Nanobody swaps against the EAF3 MRG domain

Target, the MRG domain of chromatin modification-related protein EAF3 from Kluyveromyces lactis: SHPKIHIKVPISLRSVLVDDWENVTKDRKLVQLPSERPIEHILSQFYADTSNSTSSVVEQAQLSEFLQGIKLYFNLSLGKLLLYRLERIQYAELLKAHSEKQYTEIYGIIHLLRLVTLLPEMMESSNVDDQTAKILVKQCDILLEWIAINIARKNFPVDPYINTSSQYEGVAL

Starting nanobody binder, numbered sequentially along the chain: QLQLVESGGGLVQAGGSMRLSCAASRNIEFLVMGWHRQAPGKQRELVAKILGDNINYADSVKGRFTISRDNTKNTVYLQMNSLKVEDTAVYYCAAEFFLSTGSYWGQGTQVTVSS

The predicted pose of the binder on its target:
Amino acid sequence: SHPKIHIKVPISLRSVLVDDWENVTKDRKLVQLPSERPIEHILSQFYADTSNSTSSVVEQAQLSEFLQGIKLYFNLSLGKLLLYRLERIQYAELLKAHSEKQYTEIYGIIHLLRLVTLLPEMMESSNVDDQTAKILVKQCDILLEWIAINIARKNFPVDPYINTSSQYEGVAL
Amino acid sequence: QLQLVESGGGLVQAGGSMRLSCAASRNIEFLVMGWHRQAPGKQRELVAKILGDNINYADSVKGRFTISRDNTKNTVYLQMNSLKVEDTAVYYCAAEFFLSTGSYWGQGTQVTVSS
């Protein structure tokens, strides 16, 4: 059998994700998009904060490959796996309005967190070997801890949830 | 454990075409699938990679080679057109998760392009 893969999601981020689920599925709200701090900017700052002068060339390359993987899998996964039903019309409208942009230039921290917390299931589905899984889990743990710290310190905005109109809900639900 | 089996290699004249297949023993939906090649006396080099709609090719094969995948058959293909003698190599199918270095490899299939 394939062993379960586990990442350490800080308690504060678990709360963010529960609130996210409640806001969208219960309270019929949407994250305000385009994000004031898109995923591209978040990951660039993480790279800058993490790849300080004490990192080896190999470690910097591994970090860069990890972050490129995050972007690649986000762009692949967003429309297929990362959206609640209420968000589908918003998604379509944003693609139309910003057709020249990658999803990582439109979406922010909330949707990034949705991706990272699904990565264990993707790794298990793909039968990723233990060594690769351990490396990726460690990188995810570091990223999530960094995110939790920066949210707590108010170092970047978390996009607000906005109410939807009855017209929007009637079409989206 | 993931197993990759290449097929379709052989001898072809320059200017010809050949299609390589790579059958995977497990789900490849979330894997970066790719083809690499190693010519005699040279290091293994990337030819093409695919994940969903994201495709990357080496400069030397752009416009001549096409990578594609069929997730329902867990199979990846490399269509090679306008073959040149310098395309002669052992071609390896590879799979990786998240662009990590822990790639899974097939045993390879020989492609020989004669002038």

All structures here are computer models, and the effects on binding are predicted from them rather than measured.

1. Problem: How do the binder swaps L31E in CDR1 and N54D in CDR2 affect the starting design? Solution: They give a predicted gain. L31 rests against target S126; E31 keeps that contact and hydrogen-bonds to the backbone and side chain of target N127. Position 54 stays against target L72. A carboxylate plausibly suits the polar loop, though neither swap is tested alone. This mutant becomes the template, the best design so far, on which further swaps are made.

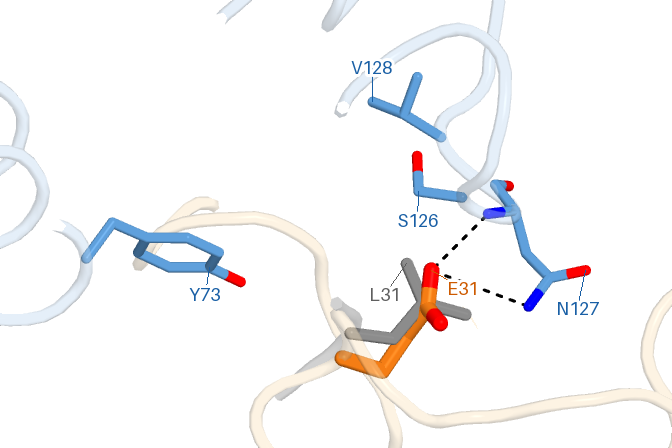
L31E beside target S126 and N127, with the old side chain gray, the new one orange and target residues blue. These views use one predicted model apiece and draw its polar contacts as dashes; some don't hold up in repeat predictions, and the text doesn't count them.

2. Problem: What follows from V32I in CDR1 with F97W in CDR3? Solution: Predicted affinity is about the same, so the template stays. W97 keeps the phenylalanine's target partners, Y73, M122, M123, S126, V128 and L136, and adds a hydrogen bond to S126. However, I32 only grazes target Y73, which V32 packs against, and binder F98 loses its backbone hydrogen bond to that tyrosine. These changes may cancel.

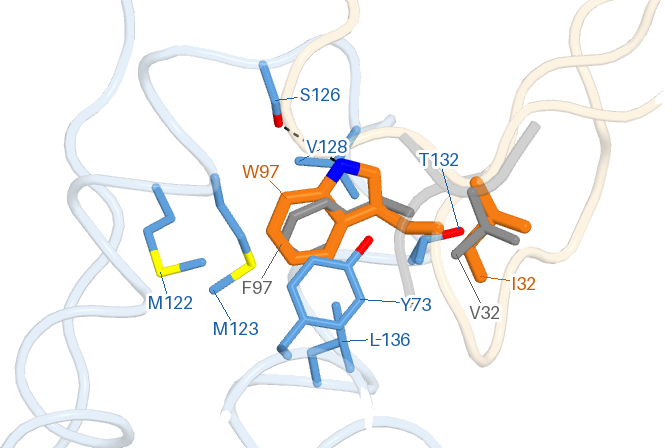
F97W and V32I with target Y73, M122, M123 and S126.

3. Problem: How does V32I fare alongside G102K in CDR3? Solution: The predicted loss is large. G102 has no steady partner, and K102 merely brushes target D129. Meanwhile binder F30, D54 and F97 lose contact with target L81, L72 and M122, respectively. The lysine may unsettle the surrounding packing, though its own contacts do not explain so large a drop.

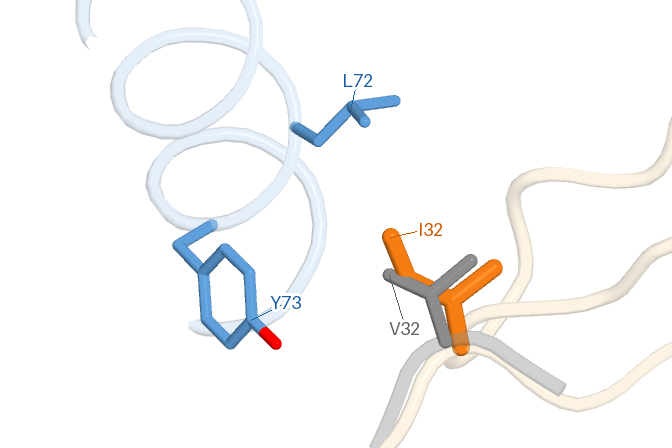
V32I with target L72 and Y73.

4. Problem: What do the neighboring CDR3 swaps E96G and F97W do? Solution: The modelled interaction gets weaker. Position 96 hardly reaches target Y73 in either form, and W97 again hydrogen-bonds to target S126. Binder V32 loses its packing against Y73, and binder F98 its backbone bond to it. A looser hold on this tyrosine may outweigh the additions, which include bonds from binder S100 to target E65.

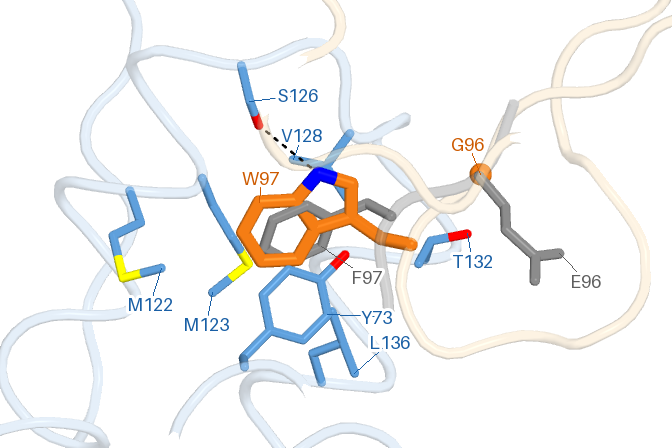
F97W and E96G with target Y73, S126 and V128.

5. Problem: How does a mutant with F98L and S100N, both in CDR3, compare? Solution: It ranks worse. F98 lies among target helix residues F66, G69, I70, Y73, L119 and L136, whereas the smaller leucine misses F66, I70 and L119. N100 gains contact with target E65 and a hydrogen bond to target Q139, but these apparently cannot make up for an underfilled hydrophobic pocket.

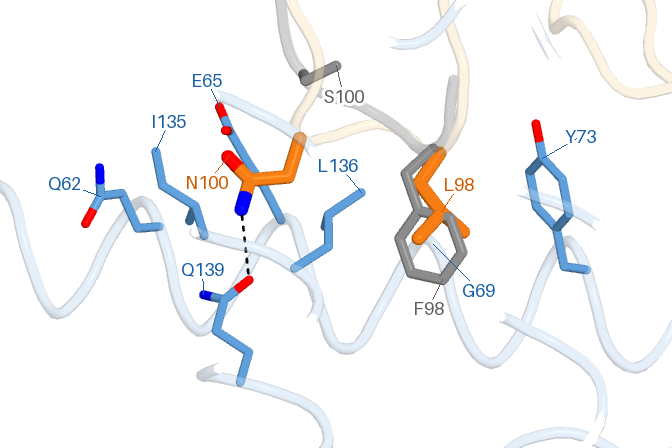
F98L and S100N with target E65, Y73, L136 and Q139.

6. Problem: What happens when CDR2 takes L51F and D54E? Solution: Predicted affinity is lower. L51 contacts target L72, Y73 and L76; F51 gives up L72 and reaches S77 and L81. The longer E54 also leaves L72 for L76, while binder F30 loses target L76 and L81. The bulkier pair may compete with F30 for the same surface.

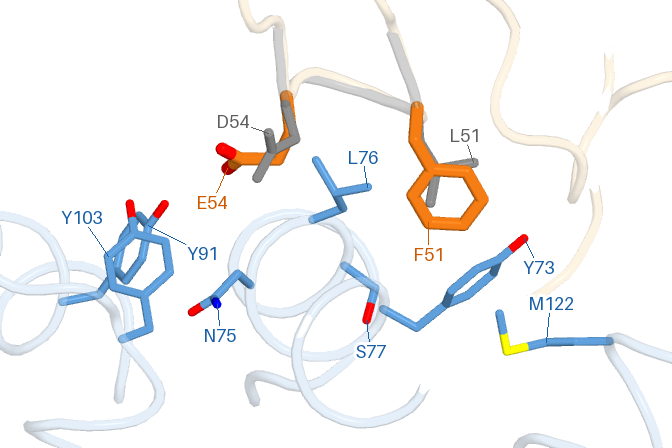
L51F and D54E with target Y73, L76 and S77, the old binder overlaid on the new pose.

7. Problem: What is the effect of F97Y with F98W? Solution: The pair is strongly disfavored by the calculation. The two phenylalanines occupy a largely hydrophobic surface and share target Y73 and L136. The mutant cannot be placed reliably, so its contacts are unknown. An added hydroxyl and a larger ring may be more than this site accommodates.

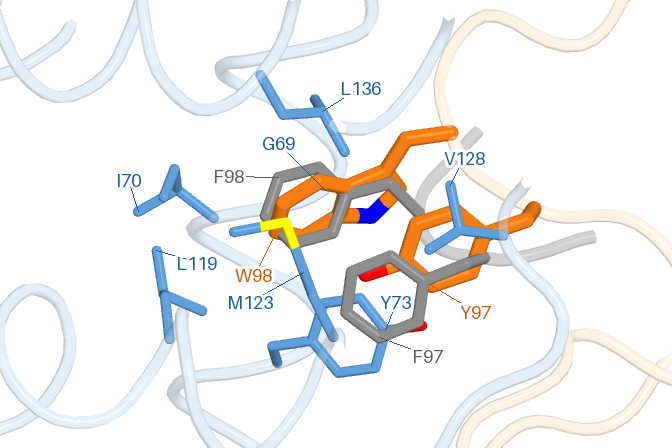
F97Y and F98W with target I70, Y73, M123 and L136.

8. Problem: Where does E31L with G102W rank? Solution: It is about level with the template, which is kept. Returning to leucine removes the bonds from position 31 to target N127, leaving contact with S126. W102, like glycine, finds no lasting partner. New bonds from binder S103 and Y104 to target D129 may compensate, so E31 appears replaceable.

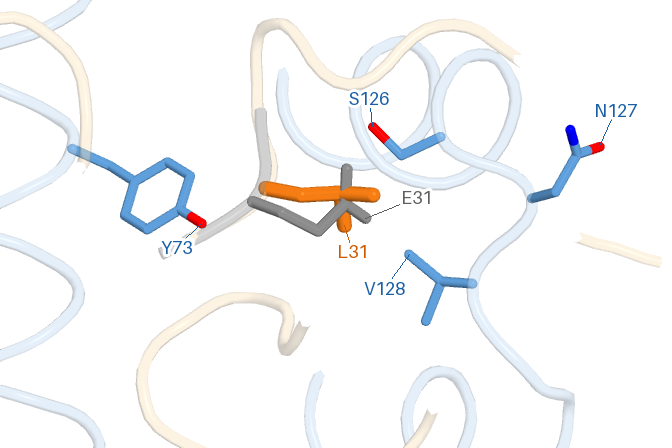
E31L with target S126, N127 and V128.

9. Problem: What comes of combining V32I and E96G? Solution: There is a slight predicted gain, and both swaps enter the template. Their own contacts do not explain it: I32 touches target Y73 less than valine does, and G96 loses the glutamate's faint contact there. Elsewhere binder F30, E31 and L99 gain interactions with target S77, S126 and E65, respectively, perhaps through a small loop adjustment.

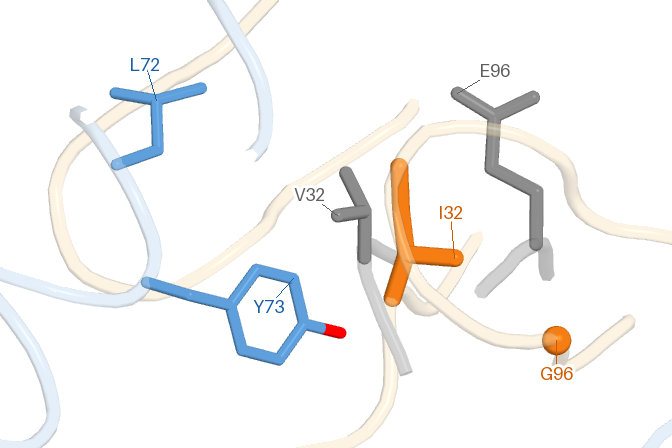
V32I and E96G with target L72 and Y73.

10. Problem: How does the template respond to F30M in CDR1 with F98I? Solution: Its modelled interaction weakens. F30 spans target L76, S77, K80, L81 and M122; methionine keeps only L76, plus the backbone bond to target Y73. I98 loses target I70 and L119 and its own backbone bond to Y73. Both replacements seem to cover less hydrophobic surface than the rings do.

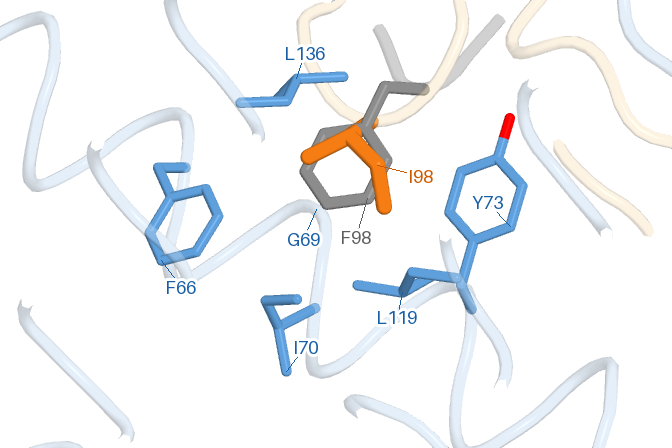
F98I with target F66, I70, Y73 and L119.

11. Problem: What do E29F in CDR1 and L51F do together? Solution: Predicted affinity is far lower. In the template, E29 forms a salt bridge with target K80, and L51 sits against target L72, Y73 and L76. Phenylalanine cannot form that bridge and may be too bulky at 51, but no dependable binding geometry emerges to check either idea.

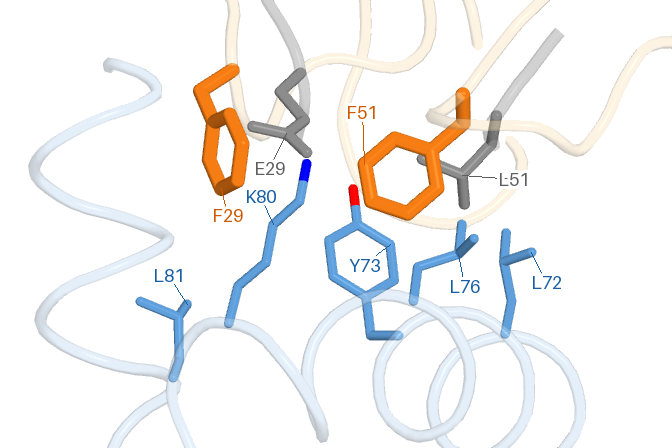
L51F and E29F with target L72, L76 and K80.

12. Problem: How do the CDR1 swaps R26H and E29D fare? Solution: Predicted binding hardly changes, and neither is kept. H26 loses the arginine's hydrogen bond to the backbone of target S125, and the shorter D29 loses the bridge to target K80. Binder L2 and N27 regain contact with target N127, possibly offsetting this. The salt bridge appears dispensable.

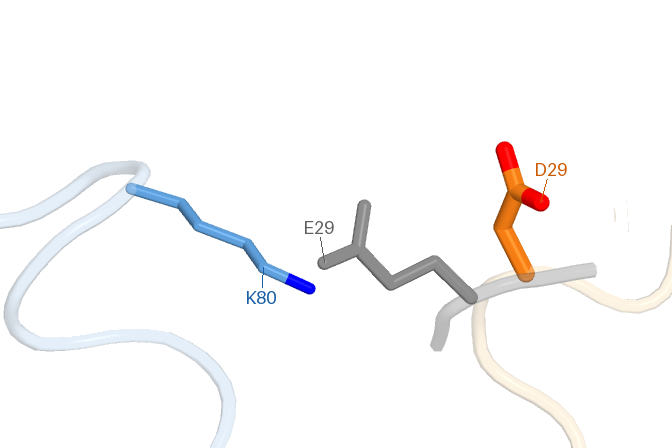
E29D with target K80.

13. Problem: What results from E29G with G52M in CDR2? Solution: The mutant ranks about the same, leaving the template in place. G29 gives up the bridge to target K80, while M52 packs against target L76, which G52 only skims. The binder shifts and its F30 leaves L76, so one hydrophobic contact may simply replace another.

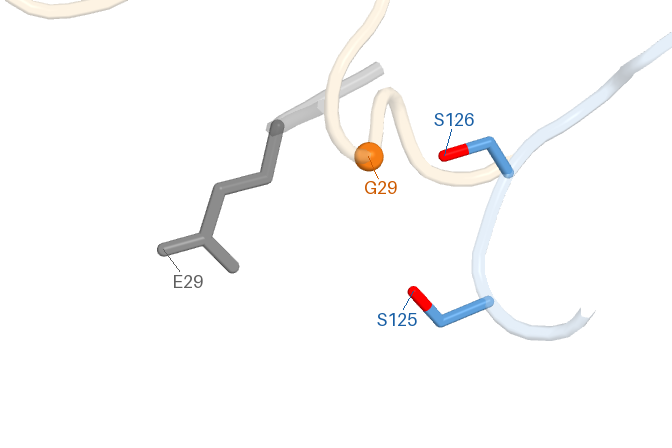
E29G with target S125 and S126, the old binder overlaid on the new pose.

14. Problem: What is the effect of F30Y with L99T in CDR3? Solution: Predicted affinity is higher, and this mutant becomes the template. Y30 retains the backbone bond to target Y73 and contacts with L76 and M122, trading S77, K80 and L81 for S125. T99 replaces the leucine's packing against target E65, Q68 and G69 with a hydrogen bond to E65. A small hydroxyl side chain plausibly suits that polar stretch of helix, though the credit cannot be divided.

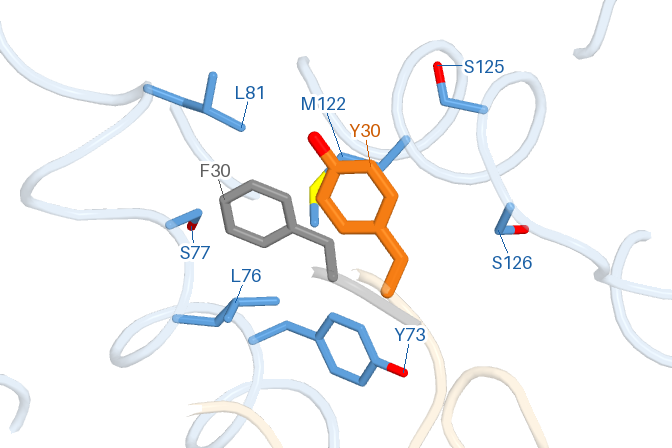
F30Y with target Y73, L76, M122 and S125.

15. Problem: How does E29F fare when paired with F97W? Solution: The calculation disfavors it. F29 loses the bridge to target K80 and gains little packing. The binder shifts, with W97 leaving target M122, S126 and V128 for F66, G69 and I70, the template's partners for binder F98. Binder Y30 also loses M122. This rearrangement may fit the hydrophobic surface less well.

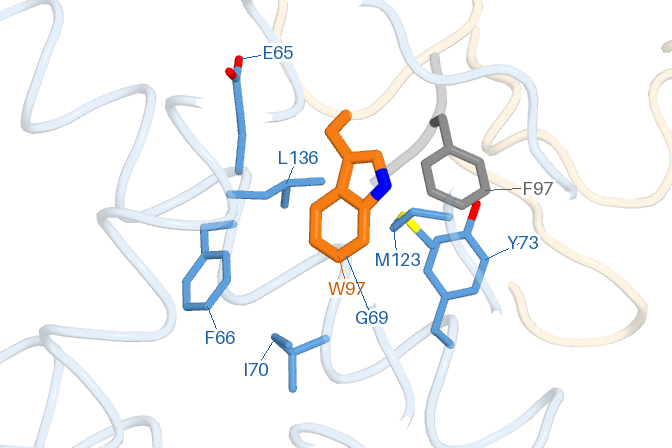
F97W with target F66, G69, I70 and Y73, the old binder overlaid on the new pose.

16. Problem: What if E29F comes with Y30F? Solution: The result is a predicted loss. F29 lies against target L76 and K80 without a salt bridge, and F30 trades target S125 for L81. Binder L2, N27 and E31 each lose an interaction with target N127. Since aspartate and glycine at 29 appear tolerated, the ring's bulk is a likelier cause than the missing bridge.

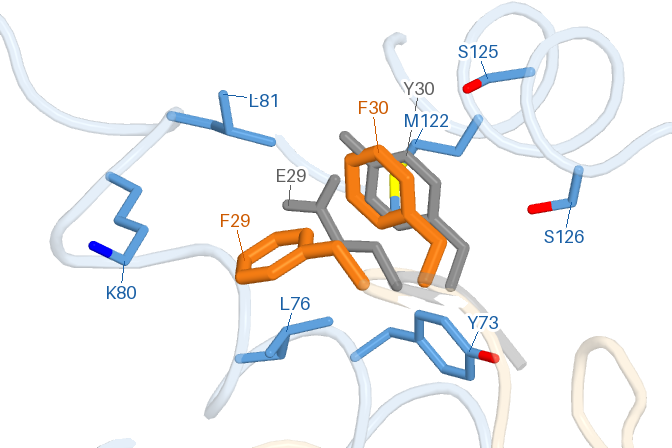
Y30F and E29F with target L76, K80, L81 and M122.

17. Problem: Where does a mutant with E29L and E31D rank? Solution: It roughly ties with the template and is not carried forward. L29 loses the bridge to target K80 and only grazes L76. The shorter D31 no longer bonds to target N127, but binder Q1 and R26 form bonds to that target loop. These peripheral polar contacts seem interchangeable.

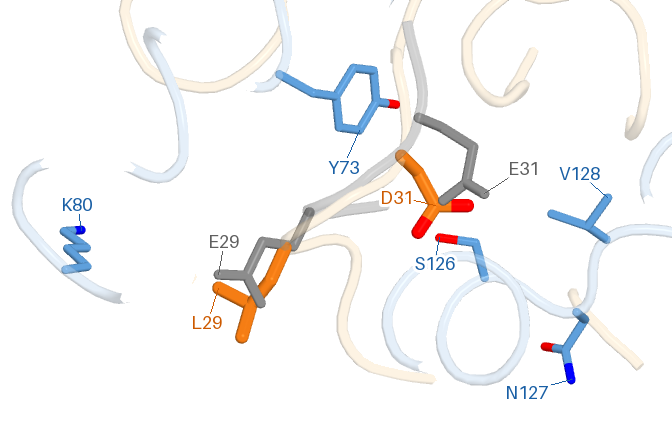
E31D and E29L with target K80, S126 and N127.

18. Problem: What follows from L51I with F97L? Solution: The modelled interaction gets much weaker. In the template, both positions touch target Y73, and F97 also reaches target M122, M123, S126, V128 and L136. The mutant's placement is too uncertain to assign contacts. Losing the ring at 97, branching nearer the backbone at 51, or both may spoil the fit.

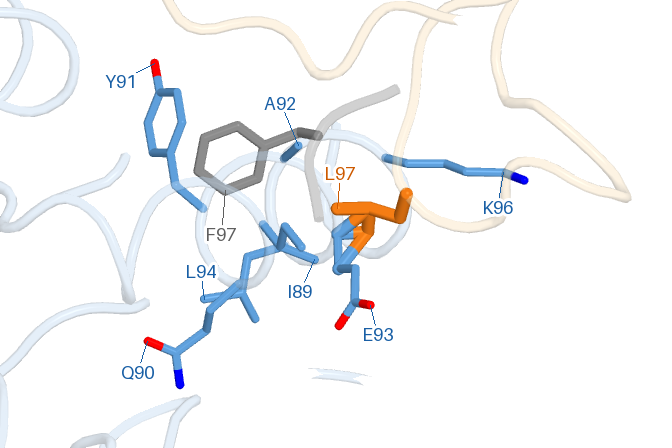
F97L with target I89, Y91 and L94, the old binder overlaid on the new pose.

19. Problem: How does Y30F with S103T in CDR3 compare? Solution: Predicted affinity is essentially unchanged, and the template stays. F30 keeps the tyrosine's contacts and adds target L81. T103 keeps the serine's hydrogen bond to target D129 and adds packing there, while binder D54 loses its bond to target N75. The hydroxyl at 30 therefore seems optional.

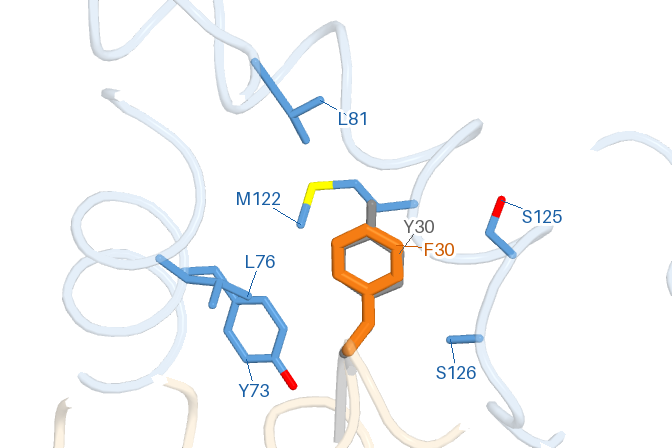
Y30F with target Y73, L76, L81 and M122.

The best design overall is mutant 14: QLQLVESGGGLVQAGGSMRLSCAASRNIEYEIMGWHRQAPGKQRELVAKILGDDINYADSVKGRFTISRDNTKNTVYLQMNSLKVEDTAVYYCAAGFFTSTGSYWGQGTQVTVSS

It carries F30Y, L31E, V32I, N54D, E96G and L99T and ranks far better than the start, with moderate confidence in its predicted interface.

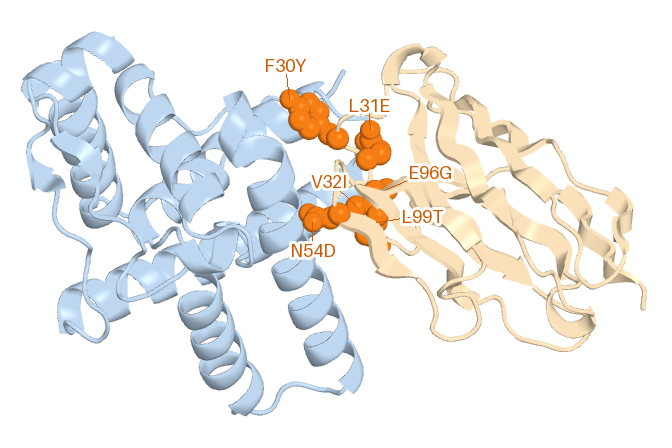
The final complex, with the target pale blue, the binder pale orange and side chains that differ from the start as orange spheres.

The predictions favor a hydrophobic core around target Y73. Binder F98 fills the pocket lined by target F66, I70, L119 and L136, and binder F97 covers target M122, M123 and V128. Tyrosine or phenylalanine at binder position 30 and leucine at 51 complete the packing near target L76.

Around this core, the favored design uses polar side chains: binder E31 and Y104 meet target N127, D54 meets target N75, T99 meets target E65, and S103 meets target D129. This rim appears more forgiving, since several mutants lose the bonds of binder E29 or E31 with little predicted change.

The calculations argue against aliphatic replacements for binder F30, F97 or F98, enlarging both 97 and 98, and phenylalanine at 29 or 51. No mutant with tryptophan at 97 shows a predicted gain. Because all swaps come in pairs, these preferences for single positions remain inferences.